# Substitutions in a minibinder against peptide deformylase

The target was peptide deformylase from Bacillota.

Target sequence: MALLKVREIGDPVLRTKAKEIDEVNKKTNELIDNMFETMYAEDGVGLAAPQIGMLKRIAVVDIREGNKVILINPEIIEKEGKAIMEEGCLSIPGETGDVIRAEKIKVKSLNRKGKEVTFLAEGFEARAIQHEIDHLDGILFVDKIIKIAE

Starting minibinder sequence: DENYIVTKEELEEILREQRKIYLKKFKKLVKGIKEKKKLLKLMKKGKIKELEKVLEEKVEDGEITLAEAYKIIKTAAMYNYKKVDFGLFKIQ

The predicted pose of the binder on its target:
């Protein structure tokens, strides 16, 4: 298990679209394990591979409610509802802002064995997953901080 | 992408629906817990620190798990959005 360096805003890697992986292998799972350890050491609830300098469509989420979420080549295939909550990001220290996310999502992803799975998420977990998937597209939460129209 | 630009009226409606959703979730989470009416009252009044103290006692007594306590507190924070500053709740 190795702690990885978290990249911060200004690093071009955070604005570059990550590439899908062709297969889930031992190196993939070692990366996932290291990403969880890095996330925990930083007191985060999510981490995307671009945040540690790797342009791969891999992310991890654990909101500490008894479930670990692994995202490999993920796709949100359904969204329902809306909720507003303040977000922050390990890559943007000291910044927070209100972001609207879907309240419920249906996610398609590969698991650690490279098999396709589909699962539902809601609430805070759904929020974290949407935040991490945005990272895979070079989108940061500061892009989505709400603004009041006149 | 235009989800981040909202009118005041749209924001108010989203918050109203959010409160309804999270009230229902909170009631479900505390249904089998002793003193559920006290917990609900604390949540509705936005007294998150007091809610945390009561939940800490119930974790220590073994009535609920730490994960359950976190879920209840996060649900209360979503109900009270814009009323309180909250962070991750930890019980030693």
């Amino acid at each position: 298990m190795a702690l990885l360096k978290v990249r911060e805003i200004g690093d071009p890697v955070l604005r570059t679209k990550a590439k899908e992986i062709d297969e889930v292998n031992k190196k993939t799972n070692e990366l996932i394990d290291n990403m969880f350890e890095t996330m925990y050491a930083e007191d985060g609830v999510g981490l995307a591979a671009p945040q540690i300098g790797m342009l791969k469509r891999i992310a991890v989420v654990d909101i500490r409610e008894g479930n670990k979420v692994i995202l490999i080549n993920p796709e949100i295939i359904e969204k329902e509802g809306k909720a507003i909550m303040e977000e922050g990001c390990l890559s943007i220290p000291g910044e927070t802002g209100d972001v609207i996310r879907a309240e419920k999502i249906k996610v398609k992803s590969l698991n650690r064995k490279g098999k396709e799975v589909t699962f539902l998420a809601e609430g805070f977990e759904a929020r974290a997953i949407q935040h991490e998937i945005d990272h895979l597209d070079g989108i940061l939460f500061v892009d989505k901080i709400i603004k009041i129209a006149e | 992408d235009e989800n981040y630009i909202v009118t005041k009226e749209e924001l108010e409606e989203i918050l109203r629906e959010q409160r309804k959703i999270y009230l229902k979730k909170f009631k479900k989470l505390v249904k089998g817990i002793k003193e559920k009416k006290k917990l609900l009252k604390l949540m509705k009044k936005g007294k998150i620190k007091e809610l945390e103290k009561v939940l800490e006692e119930k974790v220590e007594d073994g009535e609920i798990t730490l994960a359950e306590a976190y879920k209840i507190i996060k649900t209360a924070a979503m109900y009270n959005y814009k009323k309180v500053d909250f962070g991750l709740f930890k019980i030693q």

All structures and binding outcomes described here are computed predictions, with no affinity measurements behind them.

## Helix 1 and neighboring positions

The first variant combined Gln18→Phe in binder helix 1 with Ala67→Asn in helix 4. Gln18 had rested against target Ala83 and hydrogen-bonded to the backbone of target Ile84, while Ala67 had touched target Glu65. Predicted affinity fell sharply. The complex could not be modelled with confidence, leaving the new contacts unknown. Phenylalanine cannot supply glutamine's hydrogen bond, which may have mattered, although either substitution could have been responsible.

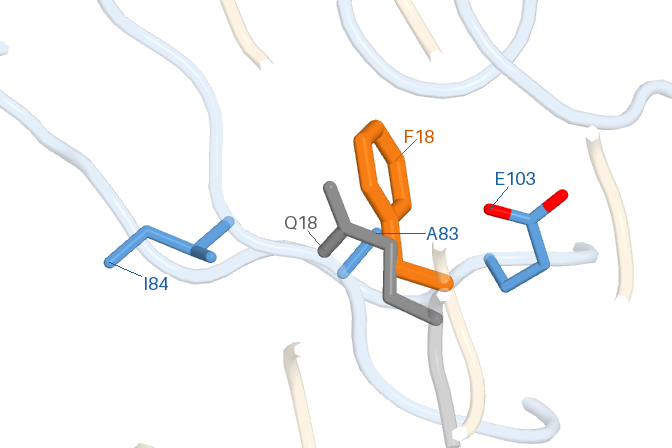
Gln18→Phe near target Ala83, Ile84 and Glu103, with the old side chain in gray, the new one in orange and target residues in blue. These views use one predicted model apiece and draw its polar contacts as dashes; the text goes by what most predictions agree on, which may be fewer bonds.

Tyr4→Trp and Tyr22→Trp enlarged two aromatic side chains. Tyr4, in the N-terminal loop, had lain against target Lys144 and paired its backbone with target Lys147; Tyr22, in helix 1, had contacted and hydrogen-bonded to target Glu103. The result was a large predicted loss. Trp4 preserved the tyrosine's contacts, whereas Trp22 touched target Glu103 and Gly123 without the hydrogen bond, suggesting position 22 as the likelier cause.

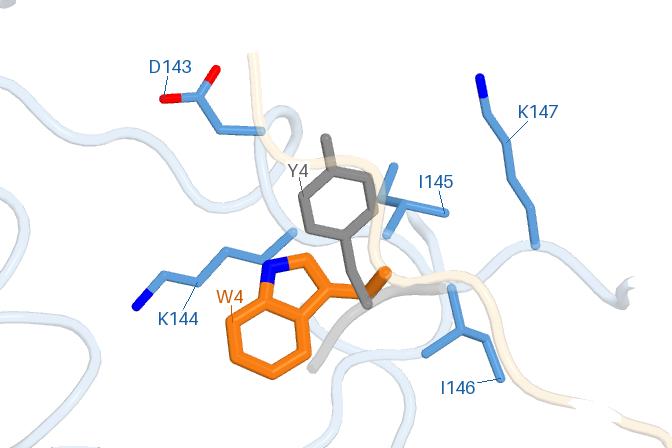
Tyr4→Trp beside the target segment from Asp143 to Lys147.

Asn3→Asp was paired with Tyr22→Phe, which removed the hydroxyl bonded to target Glu103. Asn3 had only grazed target Lys82 and Ile100. This variant was predicted to diminish binding. Asp3 still brushed target Ile100, Phe22 stayed against target Glu103, and binder Tyr4 gained contact with target Ile145. The ring alone apparently could not replace the hydrogen bond, though the added charge at position 3 may also have contributed.

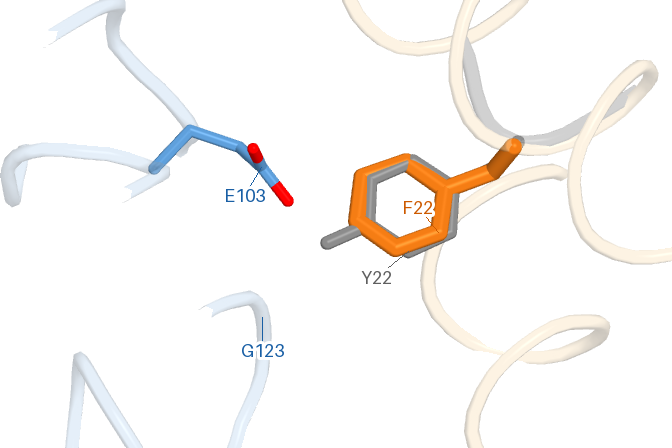
Tyr22→Phe with target Glu103 and Gly123.

Gln18→Val and Tyr22→Asn shortened the helix 1 residues that had hydrogen-bonded to target Ile84 and Glu103. The pair was predicted to be severely damaging. Val18 touched only target Ala83, and Asn22 had no lasting partner. The binder shifted, gaining some contacts but losing others, including the salt bridge from its Lys82 to target Asp98. The original side chains probably helped hold the helix in position.

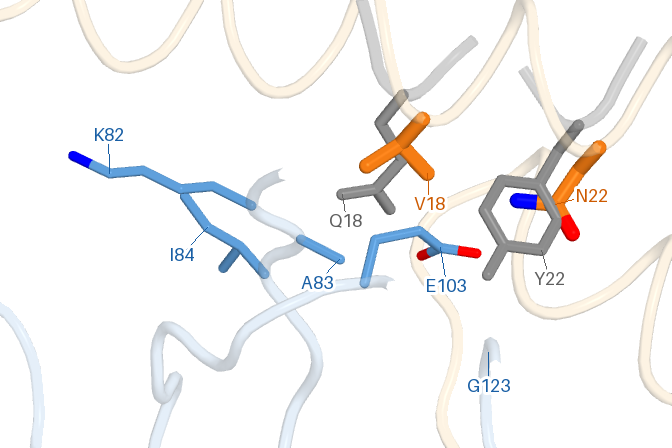
Gln18→Val and Tyr22→Asn facing target Ala83, Ile84 and Glu103.

Thr7→Ser and Glu17→Lys altered a loop residue that skimmed target Ile148 and Ala149 and a helix 1 residue with no stable target contact. Predicted affinity was essentially unchanged, and the starting sequence remained the working design. Ser7 kept the faint contacts and Lys17 found no partner, which probably explains why even a charge reversal mattered little.

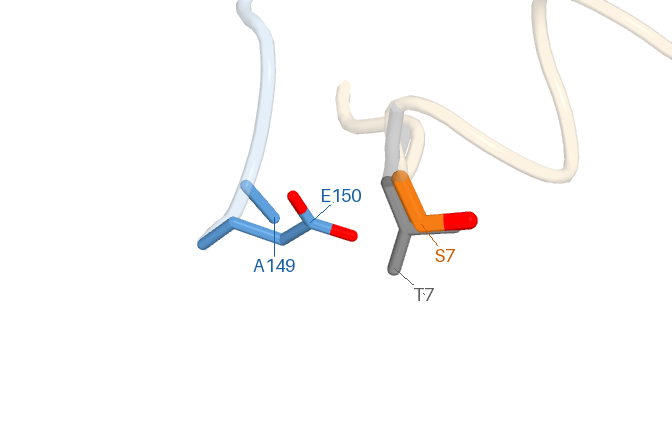
Thr7→Ser near target Ala149 and Glu150.

## The terminal loops and adjoining helices

Tyr4→Arg replaced the residue lying along target Lys144 and Lys147, and Lys74→Asn changed helix 4. Lys74 had formed a salt bridge with target Glu65, hydrogen-bonded to the backbone of target Ile63 and touched target Phe124. The combination gave a predicted gain and became the working design.

Arg4 kept the tyrosine's contacts, despite bringing positive charge near target Lys147. Asn74 retained the lysine's partners, with a hydrogen bond replacing the salt bridge. Elsewhere, binder Gln92 reached target Gly46 and His131, binder Ile14 moved from target Ile84 to Ala83, and binder Tyr81 lost its hydrogen bond to the backbone of target Glu86. The compact amide may have suited its site better than lysine, but the contacts did not clearly explain the gain.

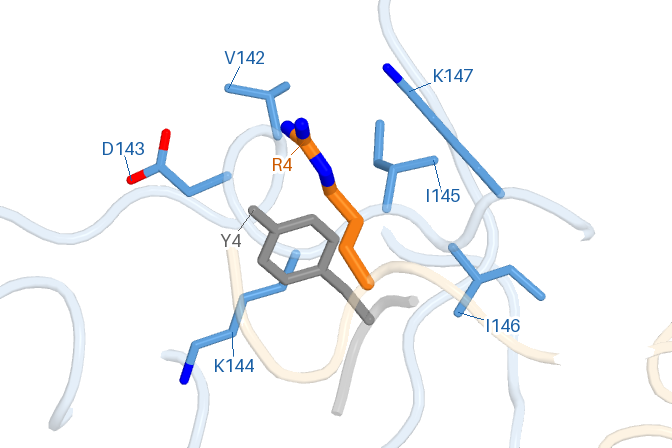
Tyr4→Arg alongside target Lys144, Ile145, Ile146 and Lys147.

Lys25→Arg in helix 1 was combined with Tyr81→Gly in the loop after helix 4. Lys25 had formed salt bridges with target Glu103 and Glu122, and Tyr81 had covered target Ile84, Met85 and Asp98. These substitutions were predicted to boost binding, and both were carried into the working design.

Arg25 maintained the salt bridges, while Gly81 made a backbone-to-backbone hydrogen bond with target Glu86. Binder Met78 gained contact with target Gly123 and Phe124, and binder Lys83 with target Glu86. Removing the ring may have let a more flexible loop settle against the target strand, although arginine's broader charged group could also have helped.

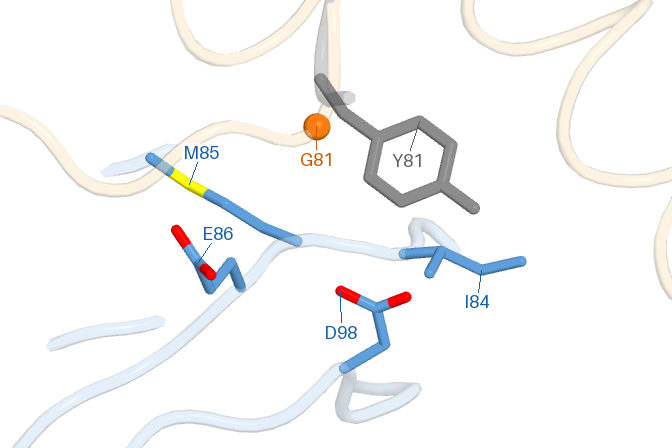
Tyr81→Gly with target Ile84, Met85, Glu86 and Asp98.

Glu9→Lys in helix 1 and Glu68→Gln in helix 4 removed acidic side chains that had no persistent target partners. Predicted binding stayed about level, and neither was retained. The replacements also stayed clear of the target, so charge at these positions appeared to matter little.

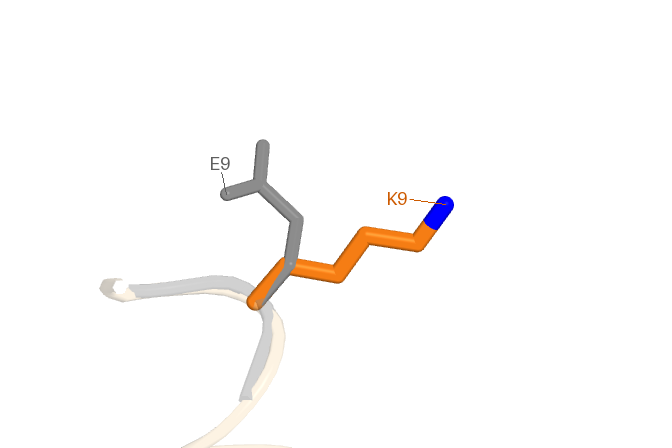
Glu9→Lys, with no target residue close enough to be drawn.

Lys8→Arg changed a helix 1 residue in marginal contact with target Ile148, and Leu40→Ile a helix 2 residue away from the interface. The pair was predicted to be tolerated, without benefit, and was not adopted. Arg8 settled against target Ile148, Ile40 made no contact, and binder Gln18 lost the packing it now had against target Ile84. These small adjustments may have offset each other or simply counted for little.

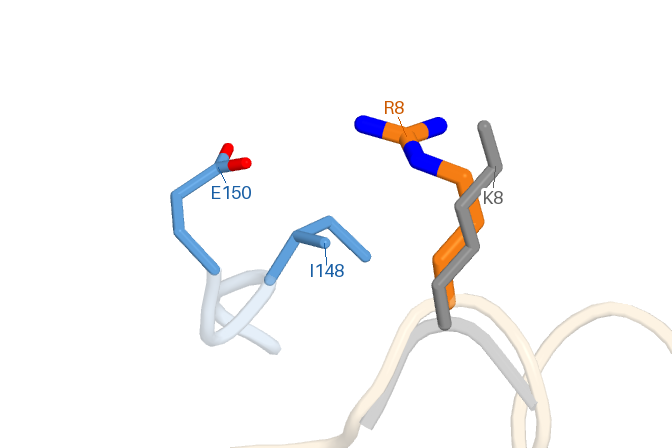
Lys8→Arg near target Ile148 and Glu150.

Gln18→Lys was tested with Val84→Trp in the binder's C-terminal loop. Gln18 had touched target Ala83 and Ile84 and bonded to the latter's backbone; binder Val84 had rested on target Phe124. Predicted affinity fell. Lys18 kept its hold on target Ile84, including the hydrogen bond, but left Ala83, and Trp84 touched target Met85 as well as Phe124. Binder Asn3 and Leu11 lost contact with target Ile100 and Ile84, respectively. Either larger side chain may have disturbed the fit, and preserving the hydrogen bond was not enough.

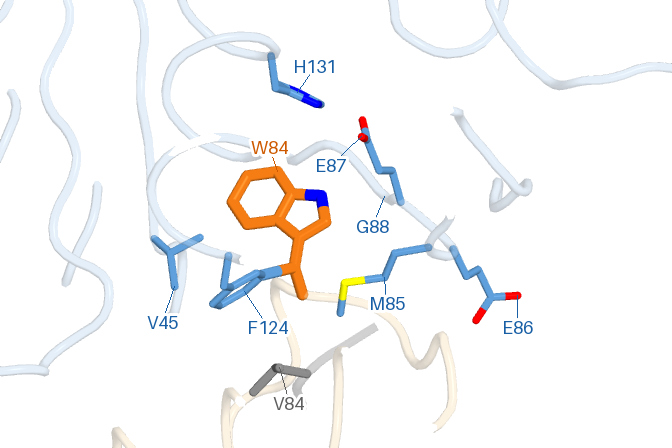
Binder Val84→Trp among target residues including Val45, Met85, Phe124 and His131.

## The edges of the interface

Lys8→Arg, beside target Ile148, returned with Lys83→Gly, which removed a loop side chain lying against target Glu86. There was no appreciable predicted gain or loss, and the working design stood. Arg8 again met target Ile148, while Gly83 only brushed target Met85 and Glu86. Since Arg8 had also appeared in a neutral variant, the Lys83 side chain probably contributed little.

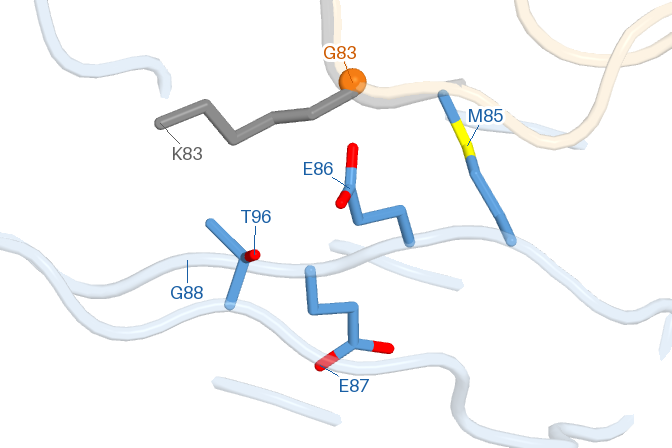
Binder Lys83→Gly near target Met85, Glu86 and Thr96.

Thr7→Trp enlarged a residue grazing target Ala149, while Leu15→Ala trimmed a helix 1 residue resting on target Ile84. Predicted affinity held steady, and the pair was not kept. Trp7 lay against target Ala149 and Glu150, and Ala15 lost contact. Binder Val6 reached target Ile100 and Ile146, and binder Lys8 paired its backbone with target Ala149, which binder Ile5 no longer touched. Gains along the target's tail may have compensated for the missing leucine.

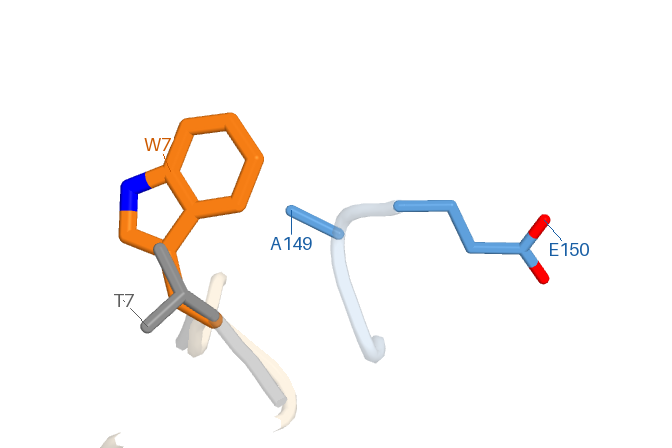
Thr7→Trp beside target Ala149 and Glu150.

Asp1→Leu and Phe86→Leu lay in the binder's terminal loops. Asp1 had no regular partner, and Phe86 had leaned on target Arg64. The variant was predicted to be neutral and was not carried forward. Leu1 reached target Ile139, and Leu86 touched target Val45 and Arg64. An aromatic ring seemed unnecessary at position 86, and extra hydrophobic contact on these flexible margins apparently added little.

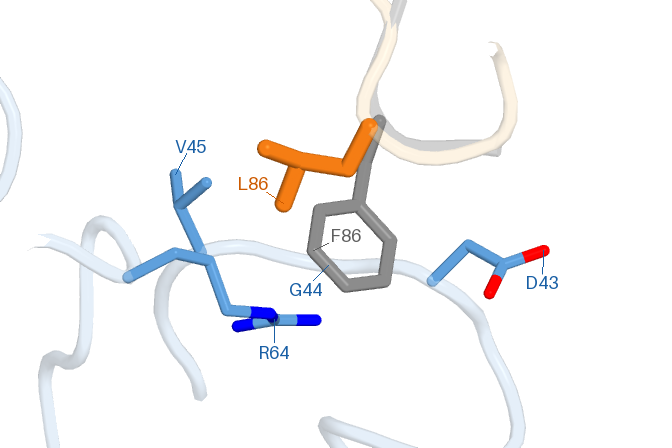
Binder Phe86→Leu near target Asp43, Val45 and Arg64.

Asn3→Ala and Val6→Met both changed the N-terminal loop. In the working design, Asn3 had hydrogen-bonded to target Lys82 and touched target Ile100, and Val6 had paired its backbone with target Lys147 and Ala149. Predicted binding barely moved, so the working design was unchanged. Ala3 lost its contacts, while Met6 kept the pairing and reached target Ile146. Binder Leu11 gained target Ile148, and binder Ile14 lost target Ala83. The surviving backbone bonds probably kept the loop attached.

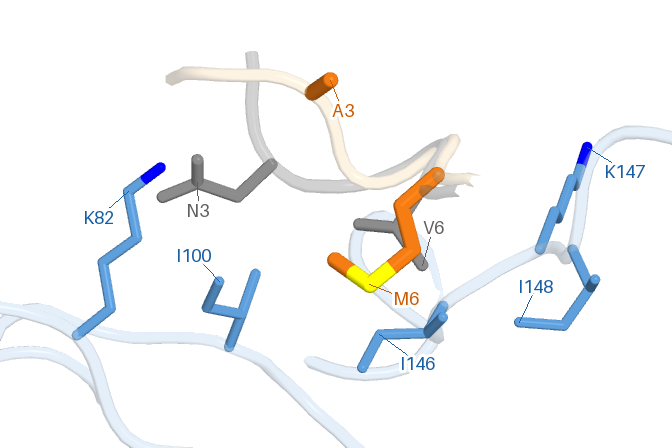
Val6→Met and Asn3→Ala with target Lys82, Ile100, Ile146 and Lys147.

## Helices 1 and 4 and nearby loops

Gln18→Tyr, at the hydrogen bond to target Ile84, was combined with Tyr70→Lys, at a helix 4 contact with target Arg64. A large predicted loss followed. Tyr18 touched target Ala83 but neither contacted nor bonded to Ile84, and binder Ile14 lost target Ala83. Lys70 stayed against target Arg64, where its positive charge may have been unfavorable. The result was consistent with the earlier losses on replacing Gln18, though none isolated that position.

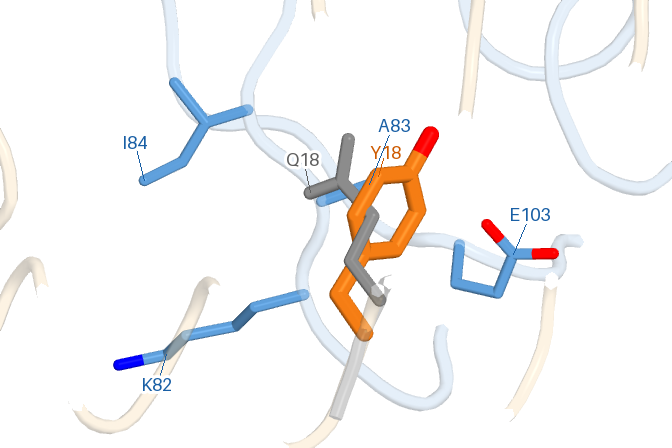
Gln18→Tyr facing target Lys82, Ala83, Ile84 and Glu103.

Glu35→Leu, at a loop position off the interface, accompanied Lys83→Gly, at the contact with target Glu86. The substitutions were predicted to be tolerated but offered no advantage and were not retained. Leu35 remained unengaged, while the Gly83 backbone hydrogen-bonded to target Glu86. Binder Arg4 bonded to the backbone of target Ile145, and binder Lys90 formed a salt bridge with target Asp43. The loops seemed able to exchange polar contacts with little net effect.

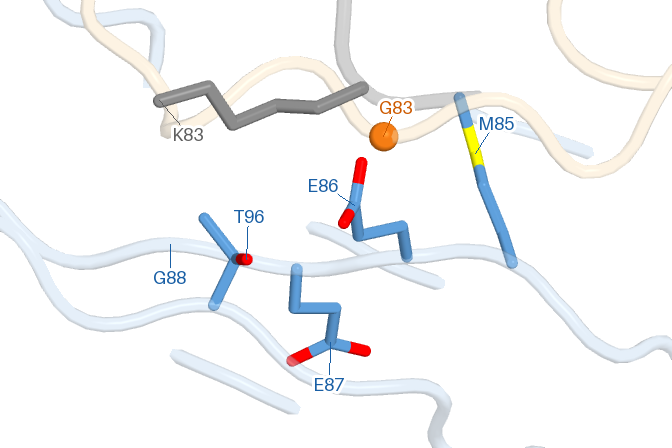
Binder Lys83→Gly beside the target segment from Met85 to Gly88.

Ala67→Lys and Asn74→Arg placed long, basic side chains in helix 4. Both original residues had contacted target Glu65, and Asn74 had also engaged target Ile63 and Phe124. The pair was predicted to be damaging and was not adopted. Lys67 only skimmed target Arg64, Glu65 and Gly66. Arg74 kept the asparagine's partners and restored the salt bridge to target Glu65, but binder Met78 lost target Gly123 and binder Ile5 lost target Ala149. Close fit may have mattered more here than complementary charge.

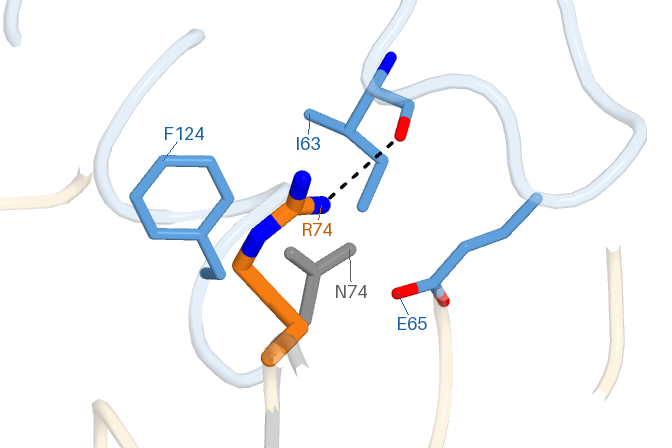
Asn74→Arg with target Ile63, Glu65 and Phe124.

## The resulting interface

The best design carried Tyr4→Arg, Lys25→Arg, Lys74→Asn and Tyr81→Gly. It showed a large predicted gain over the starting sequence, and its interface was modelled with confidence.

Final sequence: DENRIVTKEELEEILREQRKIYLKRFKKLVKGIKEKKKLLKLMKKGKIKELEKVLEEKVEDGEITLAEAYKIINTAAMYNGKKVDFGLFKIQ

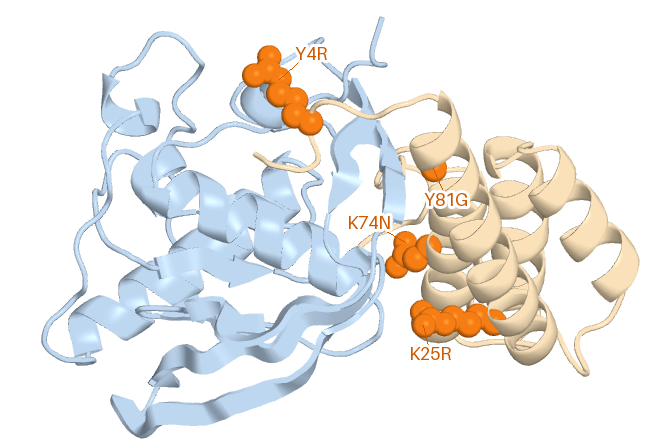
The final complex, with the target in pale blue, the binder in pale orange and side chains that differ from the start as orange spheres.

The predictions favored a helix 1 that combined hydrophobic contact with well-placed polar groups. Binder Leu11, Ile14 and Leu15 covered target Ile84, although Leu15 could be traded for contacts elsewhere. Glutamine at position 18 bonded to the backbone of target Ile84, tyrosine at 22 bonded to target Glu103, and a basic residue at 25 paired with target Glu103 and Glu122. Every variant replacing Gln18 or Tyr22 gave a predicted loss, always alongside another substitution.

Around target Glu65, the predictions favored compact residues: alanine at binder position 67 and asparagine at 74. Hydrophobic Met78 and Val84 of the binder met target Phe124. Backbone pairing secured both loops, through positions 4 and 6 against target Lys147 and Ala149 and through glycine at 81 against target Glu86. Side-chain changes at the margins generally made little predicted difference. The changes to avoid, on these predictions, were replacing Gln18 or Tyr22 and, less certainly, adding bulk at binder positions 67, 74 and 84 or positive charge opposite target Arg64.